Target, the PNPLA domain of patatin-like protein 3 from Oryza sativa subsp. indica: LSVDGGARPEDGLLAAAALVRLEAAVQRRAGSKAARLADFFDVAAGSGAGGVLAAMLFARGPCGRPMYSADDALGFLLRRVRRRGWSSRAGGLLRRPAGAFHKVFGELTLRDTVRPVLVPCYDLATRAPFLFSRADAAQSPAYDFRLRDACAATCAPSGGGAAVEASSVDGVTRITAVGSGVALGNPTAAAI

Starting nanobody: EVQLVESGGGLVQPGGSLTLSCAASGFTVSSSAMAWYRQAPGKKRELVAGILSNGRTYYMDSVKGRFTISRDNAKNSVYLQMNSLRAEDTAVYYCATYQYNGSMVYSVWGQGTLVTVSS

Co-folded model of the target and the binder:
Amino acid sequence: LSVDGGARPEDGLLAAAALVRLEAAVQRRAGSKAARLADFFDVAAGSGAGGVLAAMLFARGPCGRPMYSADDALGFLLRRVRRRGWSSRAGGLLRRPAGAFHKVFGELTLRDTVRPVLVPCYDLATRAPFLFSRADAAQSPAYDFRLRDACAATCAPSGGGAAVEASSVDGVTRITAVGSGVALGNPTAAAI
Amino acid sequence: EVQLVESGGGLVQPGGSLTLSCAASGFTVSSSAMAWYRQAPGKKRELVAGILSNGRTYYMDSVKGRFTISRDNAKNSVYLQMNSLRAEDTAVYYCATYQYNGSMVYSVWGQGTLVTVSS
């Protein structure tokens, strides 16, 4: 499942609404309102708001099930839009990523998704694309990052805004991230 | 094939009104979330207003109370009623929705309609 949600979290509202409709359809097919999109897709990928949605839908809850429904993801984005006002350019999730994403993900990492998640960004220090990947996180703690940091990184403005510093859970890998630009604008290509 | 066609743009004086229309084909507007975006010259495209499938609406603070989004399920169309127009509302206005193709959730956009607010 690949989600094109735009660069800013508020740009993901239409994508989140589409995911709500899709999750309702899989619930009807399964005959269970407990069914989640993560039960029906082998991998989720997205950049920017699409990355936030992919991470929320695949985040593992305490009982090993997906923590959030698509309705929960839509509700999160709606609260961000209502709380900050759309006229405020300084009020996006990119200005306070630790606060908003910390409430959503807490200390969950890439390893704590129910199935693989792929979230691209661009690392200013190496001048290269960087891919947050559960597959890489499973092989080494040097590639395991908190979901809140991966979301902040993929949503960071690429055109001269504040970059996001993120460290792996073991502190070995550090990046200075902005949202994926020209190099990784298509999360479907990254997932393949 | 999903298509969106905007119309109703034009030149209007400050304080005037316009109604934008978005005709949809290839899907049903009543079952999909729809939004209006706008892009002023040299600026990034920004969300203006949206309507969810359940009828809930949301608006940009600068247009709240002046703009109203609505839909007509019989005509498969979405509208943006713009009142008390200001010079800063000058932009190309786009209708948008999201679709799913079996593996990807992606956006579909119209070609845009120009609104110019000037004396």

The site spans a target strand (L1 to D4), helical stretches (E10 to L22 and L74 to R82) and loop residues such as F41. All structures and outcomes here are computed from models of the interface, not measured. Numbering is sequential along each chain, not by an antibody scheme, and residues are the nanobody's unless marked as the target's.

What does V105H in CDR3 do?

Result: It is predicted to destabilize the complex. V105 forms backbone hydrogen bonds with target S2 and D4 and rests against target A15 and L19. The mutant cannot be placed reliably, perhaps because the larger, more polar histidine fits that nonpolar spot poorly.

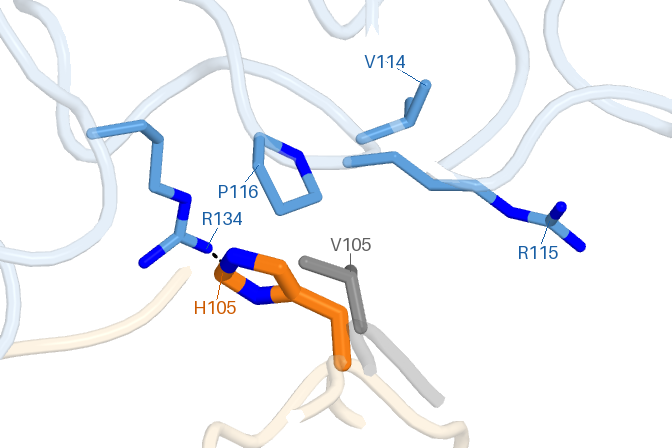
V105H, with the old binder laid onto the new pose, shows the old side chain in gray, the new in orange and target V114, R115, P116 and R134 in blue. The close-ups each come from a single predicted structure, whose polar contacts are dashed; only those that persist from model to model count as bonds in the text.

How do S31T in CDR1 and N101D in CDR3 fare together?

Result: The mutant is predicted to bind worse. S31 hydrogen-bonds to target R21, while N101 has no consistent partner. The new binding mode is uncertain, so neither the added methyl nor the negative charge can be singled out.

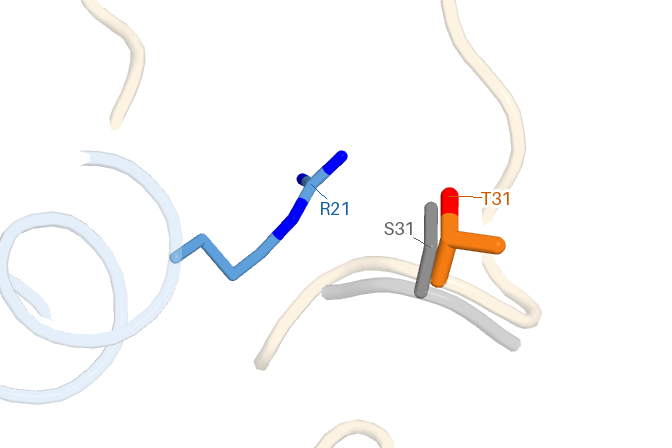
S31T is shown beside target R21.

What follows from Y100M and S103T in CDR3?

Result: They are predicted to stabilize the complex greatly, and this mutant becomes the current lead. Y100 lies against target L22 and F41, whereas M100 meets target A18 and L22. T103 keeps the backbone bond to target S2 and picks up target F41, while M104 loosens from target S2. Flexible methionine may suit the helix better than a rigid ring.

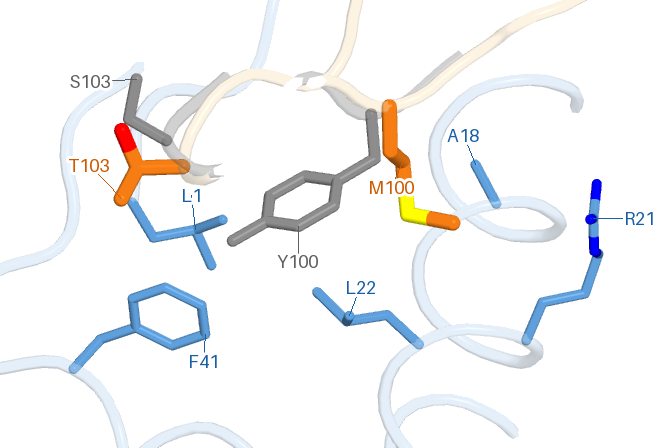
Y100M and S103T appear with target L1, A18, R21, L22 and F41.

How does S32Q in CDR1 compare?

Result: It is predicted to bind better and joins the current lead. Both side chains hydrogen-bond to target R21, though glutamine's reach may allow better geometry. Meanwhile Y98 moves from target D4 and A15 toward target A17 and A18.

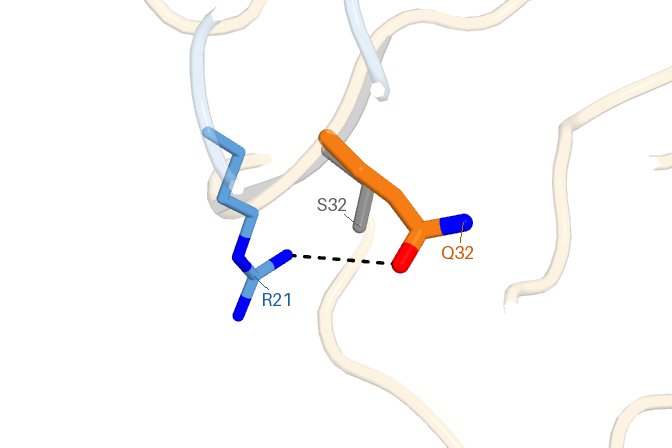
S32Q is drawn with target R21.

What about Y58V in CDR2 with T103S?

Result: The pair is predicted to destabilize the complex. V58 retains target L78 but trades target L13 for V81, while S103 keeps threonine's contacts. In the framework, Y37 gains target E10 and D11 as M60 loses target E10. Losing the broad ring at 58 is the likelier cost.

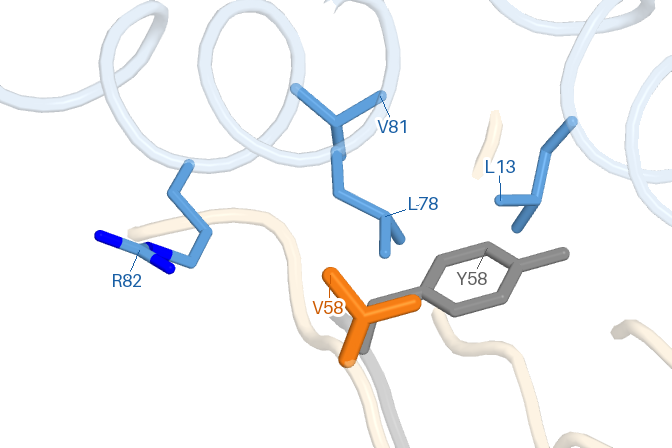
Y58V is shown among target L13, L78, V81 and R82.

What happens with Y98I and V105N in CDR3?

Result: Predicted binding is far worse. In the current lead, Y98 covers target L14, A17 and A18, and V105 pairs with the target strand. The mutant has no dependable placement. A polar asparagine facing target A15 is a plausible cause, though isoleucine may contribute.

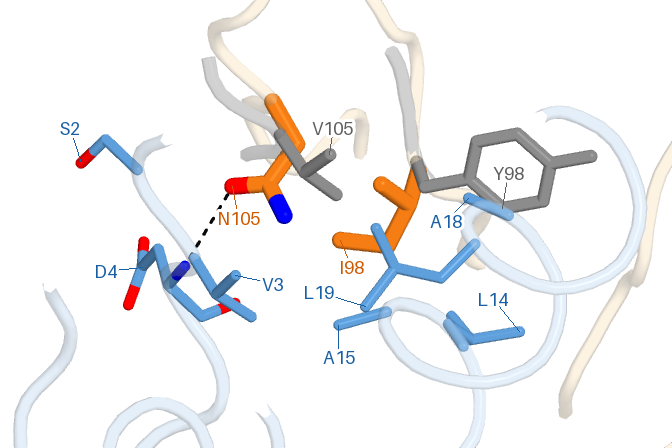
V105N and Y98I appear with target S2, V3, D4, L14, A15, A18 and L19.

How does S31T fare alongside M100Y?

Result: This mutant is predicted to bind much worse. T31 preserves the backbone hydrogen bond to target R21, but Y100 contacts target L22 without reaching target A18. Among other shifts, Y58 loses target L78. This supports, without isolating, a preference for methionine at 100.

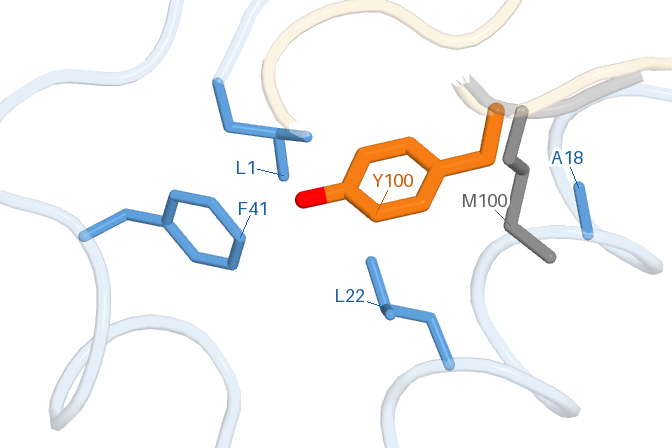
M100Y is drawn with target L1, A18, L22 and F41.

What do A33T in CDR1 and T103Y and M104E in CDR3 do?

Result: They are predicted to destabilize the complex severely. A33 only grazes target L14 and A17, M104 brushes target S2 and T188, and T103 pairs with target S2. Extra bulk or charge may disrupt this region, but the mutant's pose is too uncertain to tell.

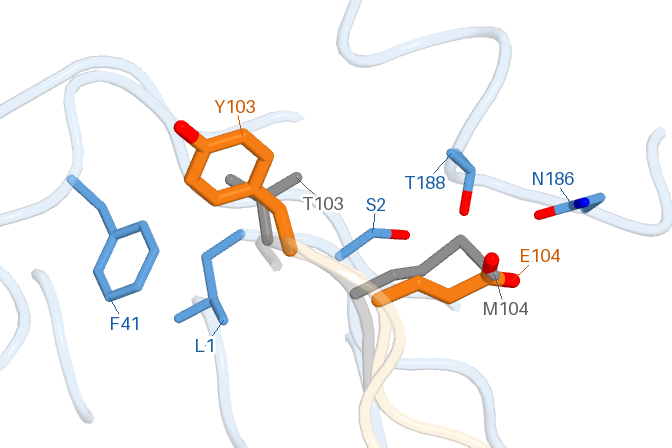
T103Y and M104E are shown with target L1, S2, F41, N186 and T188.

What comes of Q32Y and M34S in CDR1 with T97V in CDR3?

Result: Much worse binding is predicted, with no trustworthy pose. Tyrosine replaces the amide that bonds to target R21. M34 and T97 scarcely reach target L14, but such positions usually support the nanobody's core, so altered loop support could also matter.

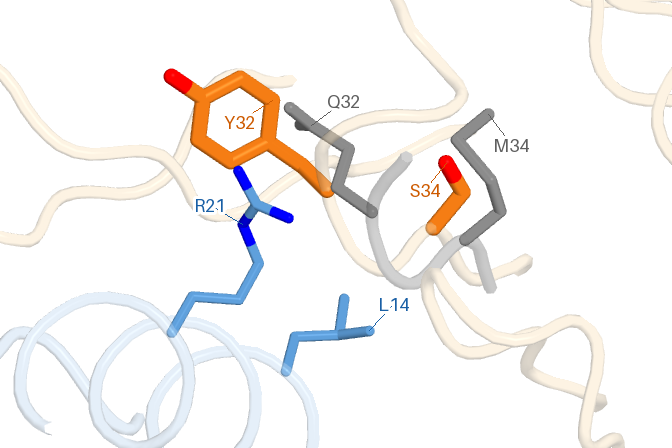
M34S and Q32Y appear with target L14 and R21.

How does Q32S combine with L52F in CDR2?

Result: The pair is predicted to destabilize the complex strongly. S32 loses the hydrogen bond to target R21, while F52 presses against target A17, L74 and L78, which leucine only skims. The nanobody shifts, gaining a salt bridge from D61 to target R84 but separating Y58 from target L78. The new ring may act as a wedge.

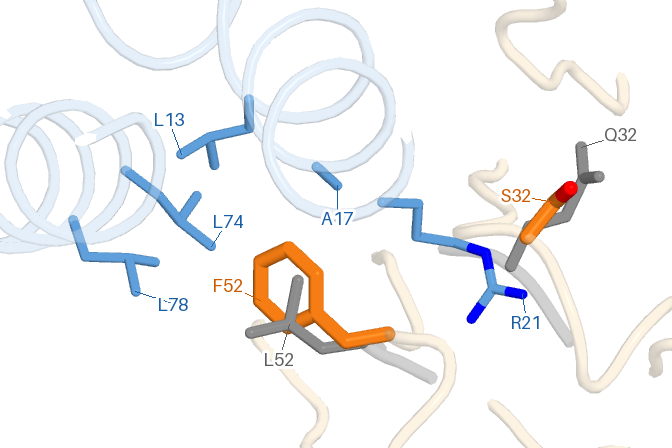
L52F and Q32S are drawn with target L13, A17, R21, L74 and L78.

And L52F with Y106L in CDR3?

Result: The mutant is predicted to bind far worse, and its placement is unresolved. Y106 has only marginal contact with target D4. Crowding at 52 could explain both phenylalanine mutants, although each carries another edit.

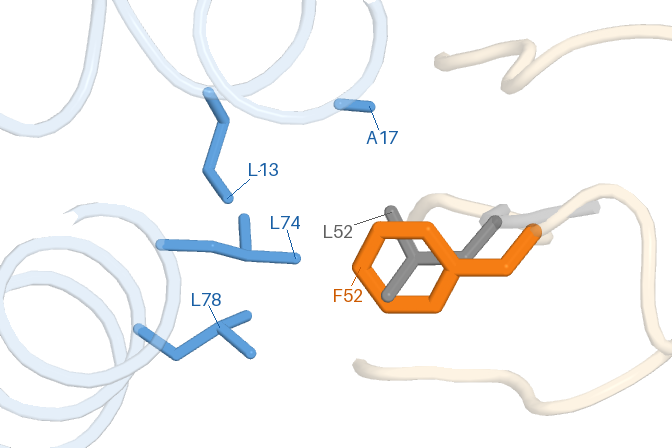
L52F is shown among target L13, A17, L74 and L78.

What is the effect of Q32N, Y58F and Y98A?

Result: Predicted binding is essentially unchanged, so the current lead stays. N32 still bonds to target R21, and F58 keeps target L13 and L78, suggesting the hydroxyl is dispensable. A98 retains only target L14, and M100 loses target A18. In possible compensation, V105 gains target V3 and L19, and R45 forms a backbone hydrogen bond to target R8.

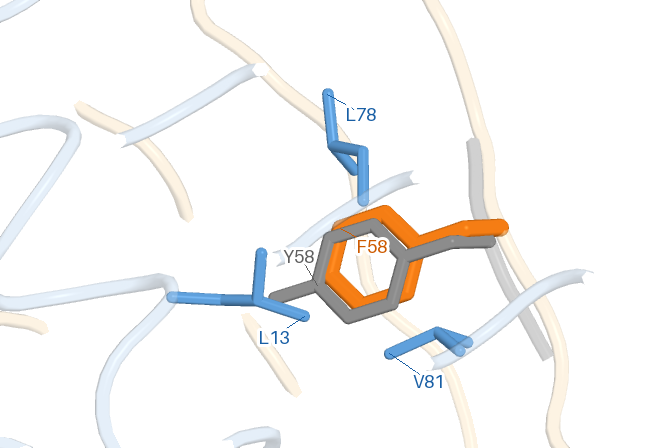
Y58F appears with target L13, L78 and V81.

What does R56K in CDR2 do?

Result: It is predicted to destabilize the complex greatly. Either residue puts a positive charge near target R82, so the local contacts do not explain the outcome. Farther away, Y98 loses target L14 and M100 loses target A18, while K43 approaches the like-charged target R89.

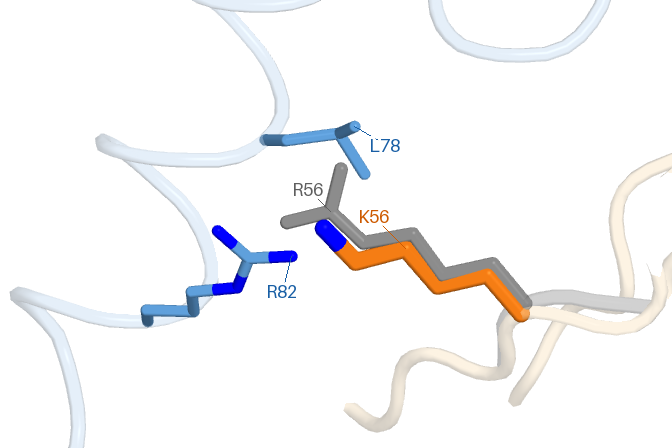
R56K is drawn beside target L78 and R82.

How does L52W fare?

Result: Far worse binding is predicted. Tryptophan leans on target A17 and L74, but A35 loses target L14 and Y58 loses target L13. This lone edit strengthens the inference that bulk at 52 displaces neighboring contacts.

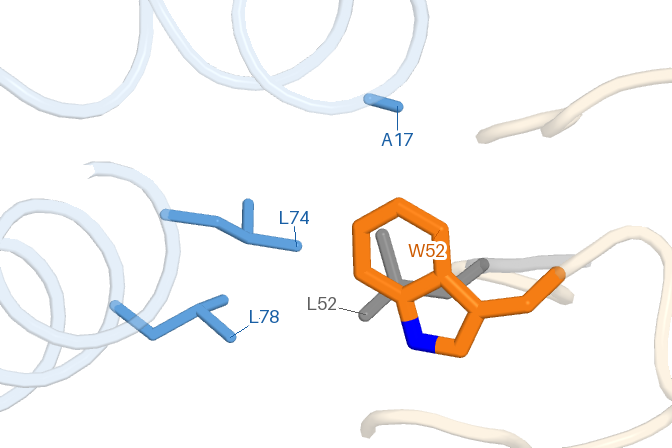
L52W is shown with target A17, L74 and L78.

What happens when S31T, Y98A and T103S come together?

Result: They are predicted to stabilize the complex, and all are carried forward. T31 gives up the backbone bond to target R21, A98 keeps only target L14, and S103 holds target S2 and F41. V105 gains target V3 and L19, and Y37 hydrogen-bonds to target D11. The V105 gain occurs in both Y98A mutants, so removing the ring may let CDR3 settle closer, though no edit can take sole credit.

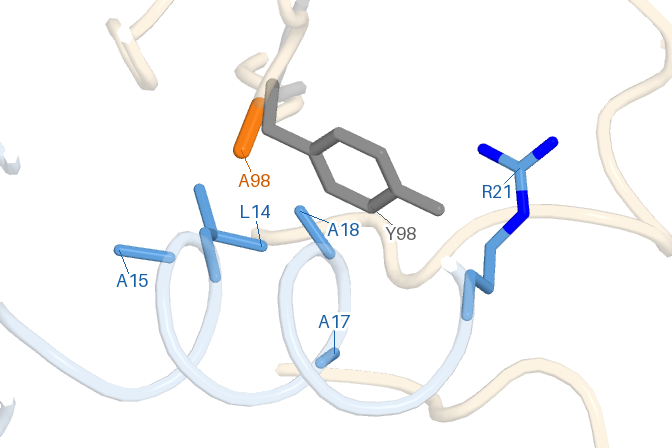
Y98A appears with target L14, A15, A17, A18 and R21.

This last mutant is the best overall and is predicted to bind far better than the start. It carries S31T, S32Q, Y98A and Y100M, with position 103 back to serine.

Final nanobody: EVQLVESGGGLVQPGGSLTLSCAASGFTVSTQAMAWYRQAPGKKRELVAGILSNGRTYYMDSVKGRFTISRDNAKNSVYLQMNSLRAEDTAVYYCATAQMNGSMVYSVWGQGTLVTVSS

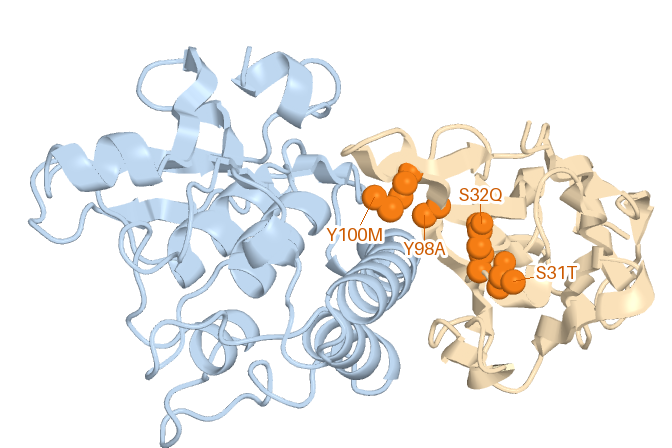
The whole final complex shows the target in pale blue, the nanobody in pale orange and side chains that differ from the start as orange spheres.

The predictions favor a CDR3 whose backbone pairs with target S2 and D4 through positions 103 and 105. Serine or threonine suits 103, beside target F41, and compact, nonpolar valine suits 105, against target V3, A15 and L19. Along the helix, they favor flexible methionine at 100 for target L22 and glutamine at 32 for target R21, while alanines at 35 and 98 suffice for target L14. An aromatic ring at 58 covers target L13 and L78, and framework Y37, L47 and M60 line target E10 and D11.

The models disfavor large aromatics at 52, histidine or asparagine at 105, and lysine in place of R56. Tyrosine at 32, 100 or 103 and valine at 58 also look unfavorable, though that evidence comes only from combined edits.